# Reading a nanobody interface on a helix-turn-helix protein

A phenylalanine sits at the end of a strand near the N-terminus of our target, a helix-turn-helix protein from Alphaproteobacteria. A 122-residue nanobody gathers aromatic and aliphatic side chains around its ring. All structures and binding effects here are computed estimates that experiments would need to confirm.

Target sequence: MSIRTREFDPARYLDNEDAIAAYVSDATESGNAQELAHALGVVARARGISDLSRRTGFTRQTLYKALSGEGNPELETIAKVADALGFRLTLVAKSGESAA

Starting nanobody: EVQLVESGGGLVQPGGSLRLSCAASGFTFSSYWMSWVRQAPGKGLEWIGRINTGGTAFYNPSLKSLVTISRDNSKNTLYLQMNSLRAEDTATYYCARIDPSPYDPGIYRLIWGQGTTVTVSS

Numbering is sequential along each chain, not by an antibody scheme. The phenylalanine is target Phe8, and its strand pairs with the binder's CDR3 loop and the framework that follows. CDR2 lies against the target helix carrying Tyr23 and Asp26. Each mutation is made in the current lead, the best binder so far, and judged against it.

## Trial 1: Pro105Ile

Q: What does Pro105Ile do to the predicted strength of the complex?

A: Nothing notable, so the lead stays. In CDR3, Pro105 rests against target Tyr64 and Leu67. Isoleucine keeps both and reaches target Ile49, but the extra hydrophobic contact brings no evident benefit.

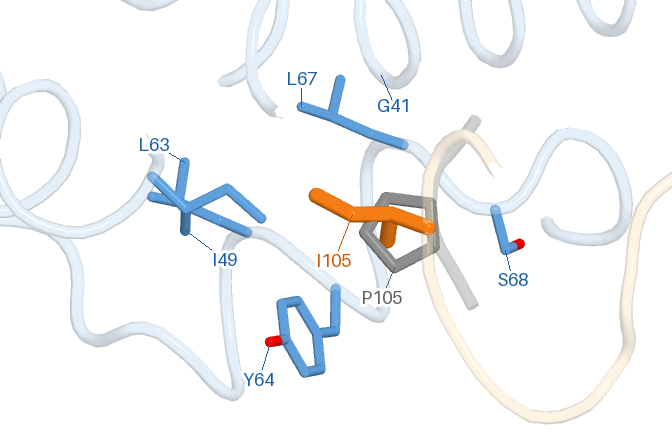
Pro105Ile, with the old side chain gray, the new one orange, and target residues including Ile49, Tyr64 and Leu67 blue. Here and below, any dashes link polar atoms that lie close in one sampled model; a bond that most other predictions lack is treated as absent in the text.

## Trial 2: Arg109His

Q: If we introduce Arg109His, should we expect the binder to improve?

A: No, expect no meaningful change. Arg109 in CDR3 only grazes the target strand. Histidine lies against target Glu7 and hydrogen-bonds to it, which apparently adds little, and arginine stays.

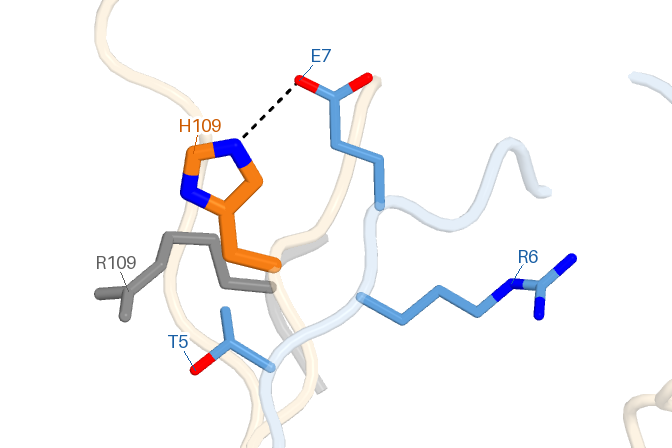
Arg109His beside target Thr5, Arg6 and Glu7.

## Trial 3: Pro105Leu

Q: With Pro105Leu in the binder, is the complex more or less stable?

A: About equally stable in the model, so proline remains. Leucine adds target Gly41 to the contacts with Tyr64 and Leu67. Again, a larger hydrophobic side chain is tolerated without reward.

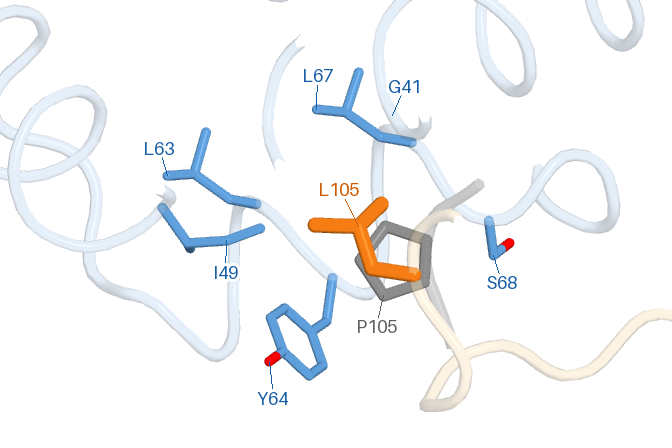
Pro105Leu among target Gly41, Tyr64 and Leu67.

## Trial 4: Asn52Asp

Q: What is the predicted effect of Asn52Asp on binding?

A: Negative, and it is dropped. Asn52 in CDR2 lies at the fringe of target Asp26 and Glu29. A new carboxylate might be repelled by those acids, but the variant cannot be placed reliably on the target, so its contacts are unknown.

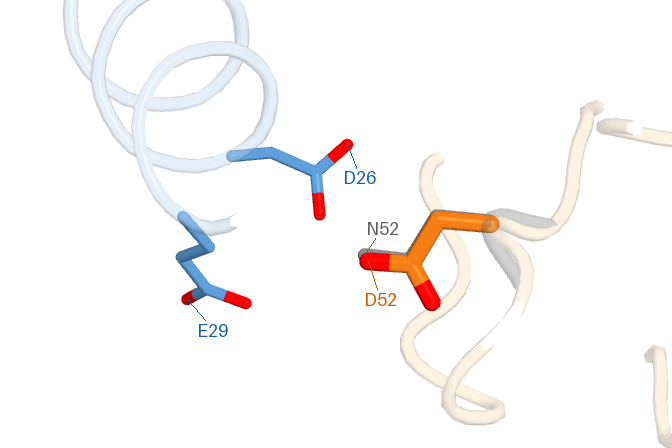
Asn52Asp, laid onto the earlier design's pose, near target Asp26 and Glu29.

## Trial 5: Pro100Phe

Q: Does Pro100Phe retain, exceed or fall short of the current lead's binding?

A: It is predicted to exceed it by a wide margin and becomes the lead. Pro100 in CDR3 scarcely reaches target His38 and Glu70, whereas phenylalanine settles against Glu35, His38 and Gly69. Binder Trp33 now meets target His38 too, and binder Ser101 gains a backbone hydrogen bond with target Gly69. The ring probably fills unused space and helps seat the loop.

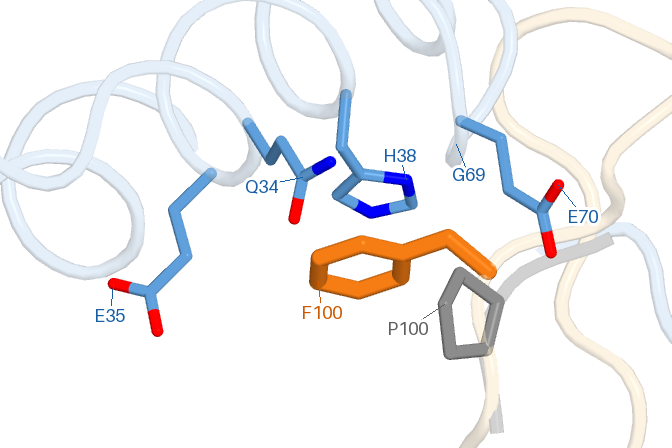
Pro100Phe with target Glu35, His38, Gly69 and Glu70.

## Trial 6: Asp104Arg

Q: Would Asp104Arg make this binder worse or better?

A: Much worse, by prediction, so aspartate stays. This CDR3 mutation turns a like-charge encounter with target Glu7 into a salt bridge, which looks attractive. However, binder Ser101 loses its bond to target Gly69, and binder Pro105 leaves target Gly41. Disturbing the loop may cost more than the charge pair earns.

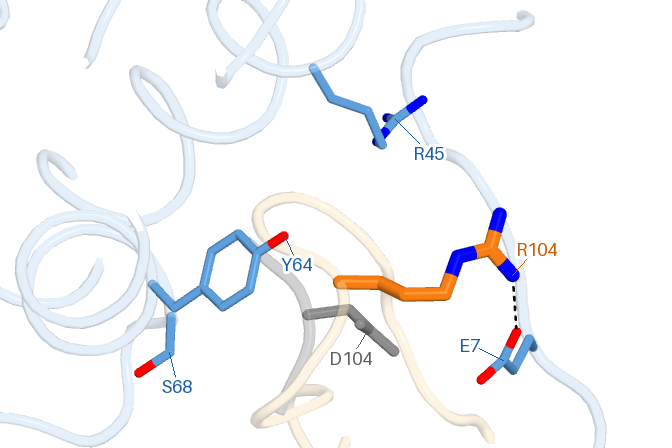
Asp104Arg near target Glu7, Arg45 and Tyr64.

## Trial 7: Phe58Ile

Q: What does Phe58Ile do to the strength of the complex?

A: It greatly weakens the modelled complex and is discarded. Phe58 in CDR2 covers target Leu14, Ala19, Ala22 and Tyr23. Isoleucine touches only Tyr23 and Asp26, suggesting that a branched chain cannot span this hydrophobic patch as the ring does.

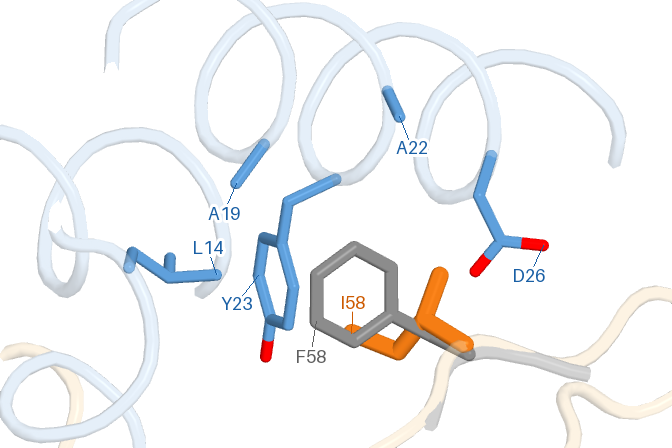
Phe58Ile with target Leu14, Ala19, Ala22, Tyr23 and Asp26.

## Trial 8: Pro105Ala

Q: Should we expect Pro105Ala to improve the binder?

A: Yes, improvement is expected, and it joins Pro100Phe in the lead. Alanine gives up target Gly41 and Ile49 but keeps Tyr64, Leu67 and a backbone hydrogen bond to Arg45. Elsewhere, binder Trp47 gains target Pro10 and binder Arg50 gains target Tyr23, while binder Trp33 leaves target His38. Since isoleucine and leucine also remove proline without helping, small size may be what lets the binder settle, although those trials use an earlier lead.

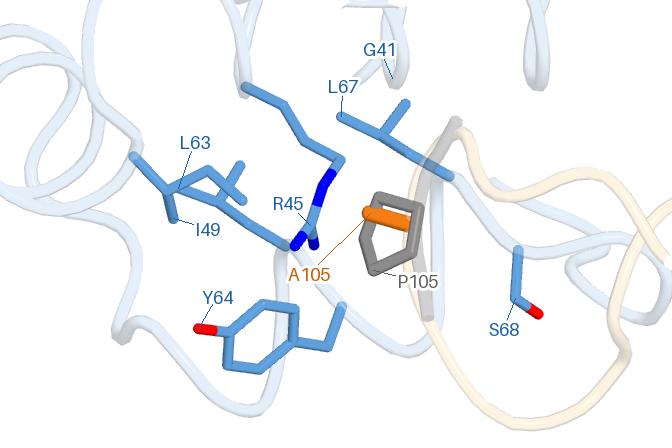
Pro105Ala among target Gly41, Arg45, Ile49, Tyr64 and Leu67.

## Trial 9: Ile107Asp

Q: If Ile107Asp goes in, is the complex more or less stable?

A: Far less stable, as computed, and the lead stands. Ile107 in CDR3 nestles among target Glu7, Phe8, Asp9 and Arg45. Aspartate hydrogen-bonds to the Asp9 backbone, but loses that packing and brings negative charge close to both acids. Repulsion and lost hydrophobic contact probably both contribute.

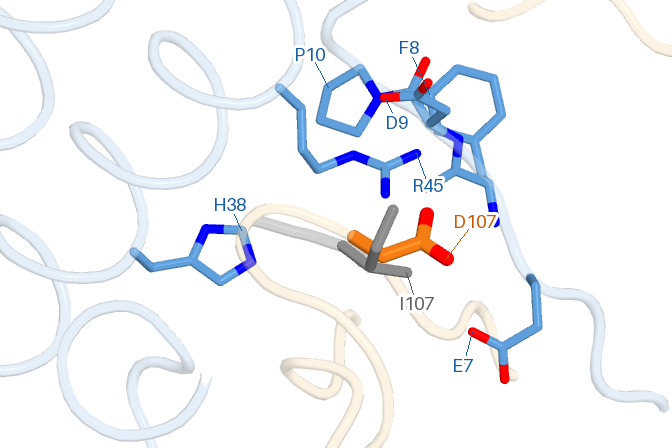
Ile107Asp beside target Glu7, Phe8, Asp9 and Arg45.

## Trial 10: Phe58Val

Q: Briefly, what is the expected effect of Phe58Val on binding?

A: Strongly negative, so it is set aside. Valine loses the ring's contacts with target Leu14, Ala22 and Tyr23 and meets only Asp26. Though hydrophobic, it seems too short for this patch.

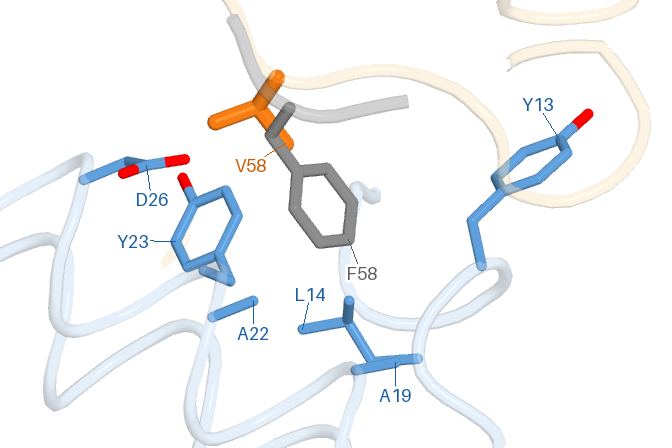
Phe58Val with target Leu14, Ala22, Tyr23 and Asp26.

## Trial 11: Pro102Tyr

Q: Does Pro102Tyr match, exceed or fall short of the current lead?

A: It falls far short in predicted binding and is not kept. Pro102 in CDR3 leans on target Glu70, while tyrosine meets Lys65 instead. Binder Ser101 loses its hydrogen bonds to target Glu7 and Gly69, and binder Ala105 loses its bond to target Arg45. This proline may hold the loop in a useful shape.

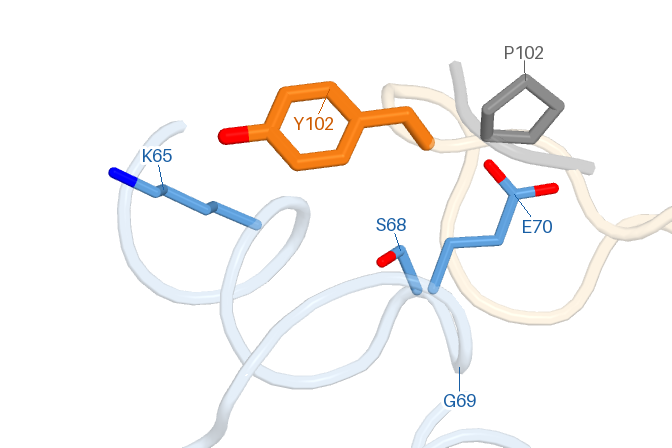
Pro102Tyr near target Lys65, Gly69 and Glu70.

## Trial 12: Phe58Ile

Q: With Ala105 now in the binder, would Phe58Ile make binding worse or better?

A: Worse in the prediction, though less severely than before, and phenylalanine stays. Isoleucine again keeps target Tyr23 and picks up Asp26 while losing Leu14 and Ala22. A new hydrogen bond from binder Asn52 to target Asp26 apparently does not compensate.

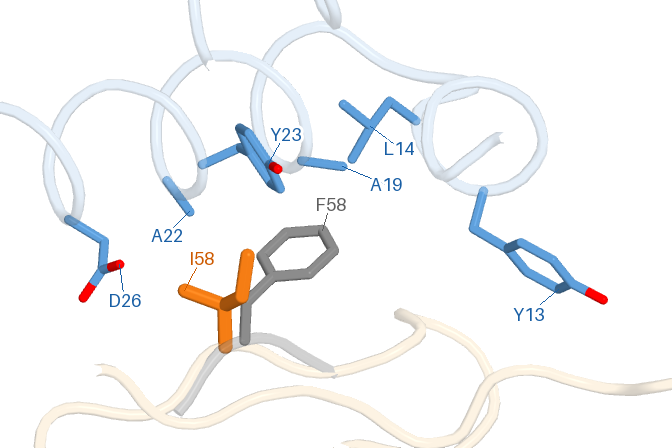
Phe58Ile beside target Leu14, Ala22, Tyr23 and Asp26.

## Trial 13: Phe58Arg

Q: What does Phe58Arg do to the computed strength of the complex?

A: It weakens it sharply, leaving the lead unchanged. Arginine forms a salt bridge with target Asp26 but abandons Leu14, Ala22 and Tyr23, and binder Ser101 loses its hydrogen bonds. A charge pair seems a poor substitute for covering nonpolar surface.

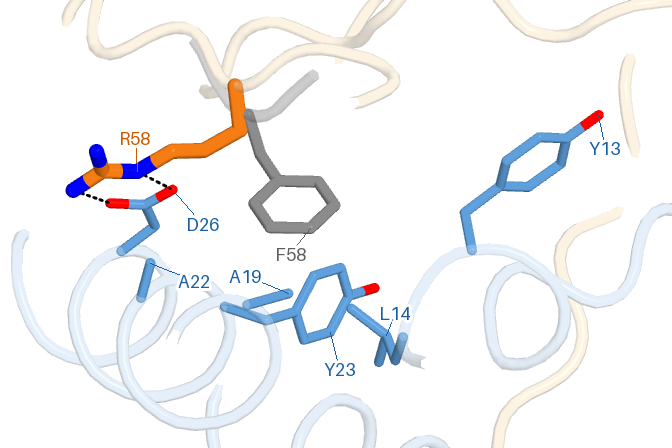
Phe58Arg with target Leu14, Ala22, Tyr23 and Asp26.

## Trial 14: Leu110Gln

Q: If we introduce Leu110Gln, should the binder improve?

A: No, expect a steep decline, so leucine remains. Both residues at this CDR3 position pair with the backbone of target Arg6 and touch Phe8, so the local contacts do not explain the result. A polar amide may suit the ring less well. Binder Trp47, Arg50 and Ser101 also lose contacts farther away.

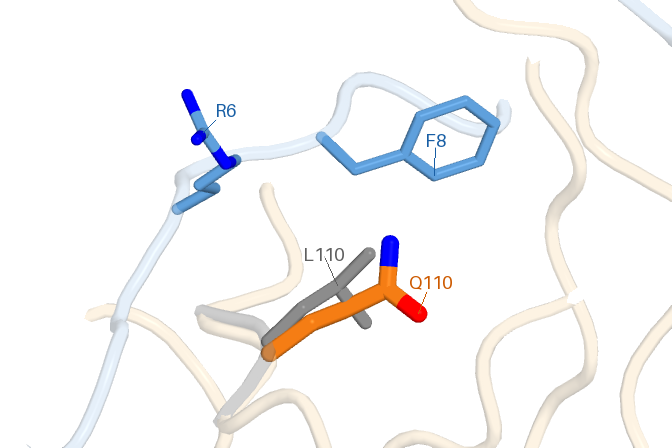
Leu110Gln beside target Arg6 and Phe8.

## Trial 15: Ser101Asn

Q: Does Ser101Asn leave the complex more or less stable?

A: Much less stable in the model, and serine is retained. Asparagine still hydrogen-bonds to target Glu7 but loses the backbone bond to Gly69, and binder Arg50 loses its salt bridge with target Asp26. The larger side chain may shift how CDR3 sits.

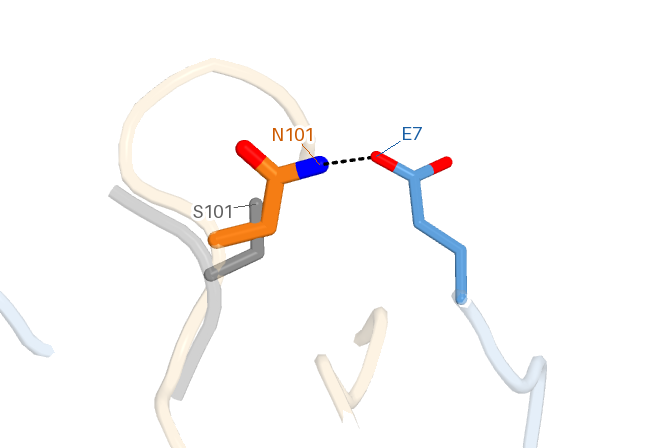
Ser101Asn next to target Glu7.

## Trial 16: Thr56Tyr

Q: In short, how is Thr56Tyr predicted to affect binding?

A: Very negatively, so it goes no further. Thr56 in CDR2 touches target Asp26 and Glu29 and hydrogen-bonds to the latter. Tyrosine keeps only the packing against Glu29, while binder Asn52 and Ser101 also lose hydrogen bonds. The ring is probably too bulky for this compact polar network.

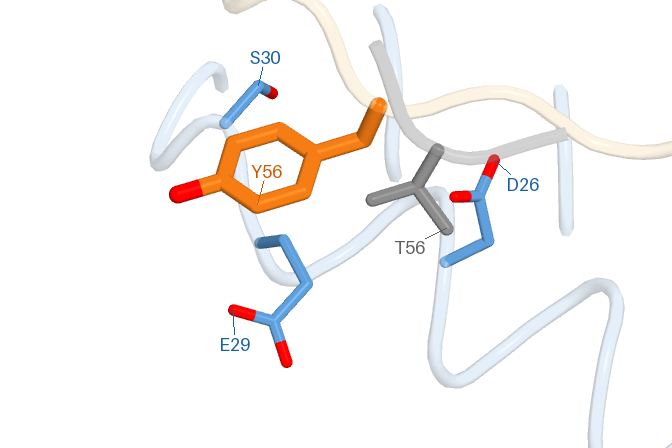
Thr56Tyr near target Asp26, Glu29 and Ser30.

## Trial 17: Phe100Pro

Q: Does Phe100Pro retain, exceed or fall short of the current lead's binding?

A: It is computed to fall far short, and phenylalanine stays. Proline gives up target Gln34, Glu35 and His38 for Glu70, and the backbone bond between binder Ser101 and target Gly69 disappears. This reversal supports the ring's value with Ala105 also present.

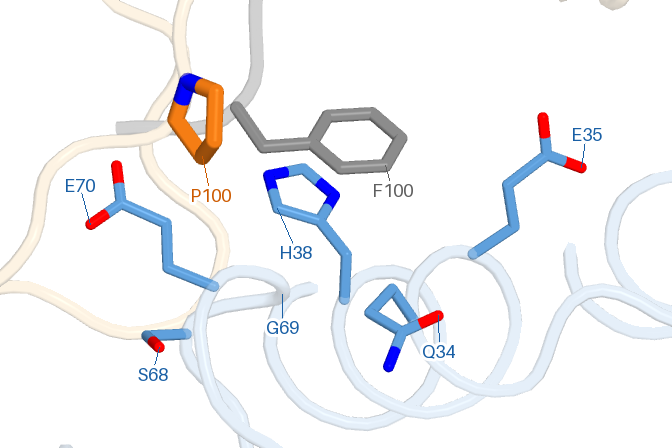
Phe100Pro with target Gln34, Glu35, His38, Gly69 and Glu70.

## Pro100Phe+Pro105Ala

The best design overall is Pro100Phe+Pro105Ala. It is predicted to bind far better than the starting nanobody, and its interface is modelled with confidence.

Final sequence: EVQLVESGGGLVQPGGSLRLSCAASGFTFSSYWMSWVRQAPGKGLEWIGRINTGGTAFYNPSLKSLVTISRDNSKNTLYLQMNSLRAEDTATYYCARIDFSPYDAGIYRLIWGQGTTVTVSS

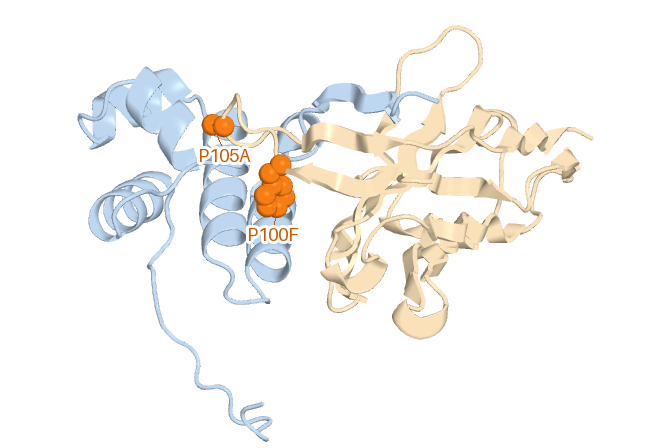
The whole complex, with the target pale blue, the binder pale orange and the side chains of Pro100Phe+Pro105Ala as orange spheres.

## What this target wants from a binder

The predictions favor a binder that pairs with the target's strand through the backbones of Tyr108, Leu110 and Trp112, and surrounds target Phe8 with Trp47, Ile107, Tyr108 and Leu110. Of these, only 107 and 110 are mutated here, and both fare best with their hydrophobic side chains.

They also favor phenylalanine at binder position 58, covering target Leu14, Ala22 and Tyr23, and at 100, against target Gln34, Glu35 and His38. Compact residues are preferred elsewhere in the binder: Ser101, Pro102 and Ala105 in CDR3, and the neutral, polar Asn52 and Thr56 facing target Asp26 and Glu29. Binder Asp104, which pairs with target Arg45 in the final model, is worth keeping.

The models argue against adding acids at binder positions 52 or 107, adding bulk at 56, 101 or 102, and placing arginine at 58 or 104 for the sake of a salt bridge. Every variant that loses the backbone bond from binder position 101 to target Gly69 is predicted to bind far worse, so that bond is a useful sign of a well-seated loop, even if it may not be the cause.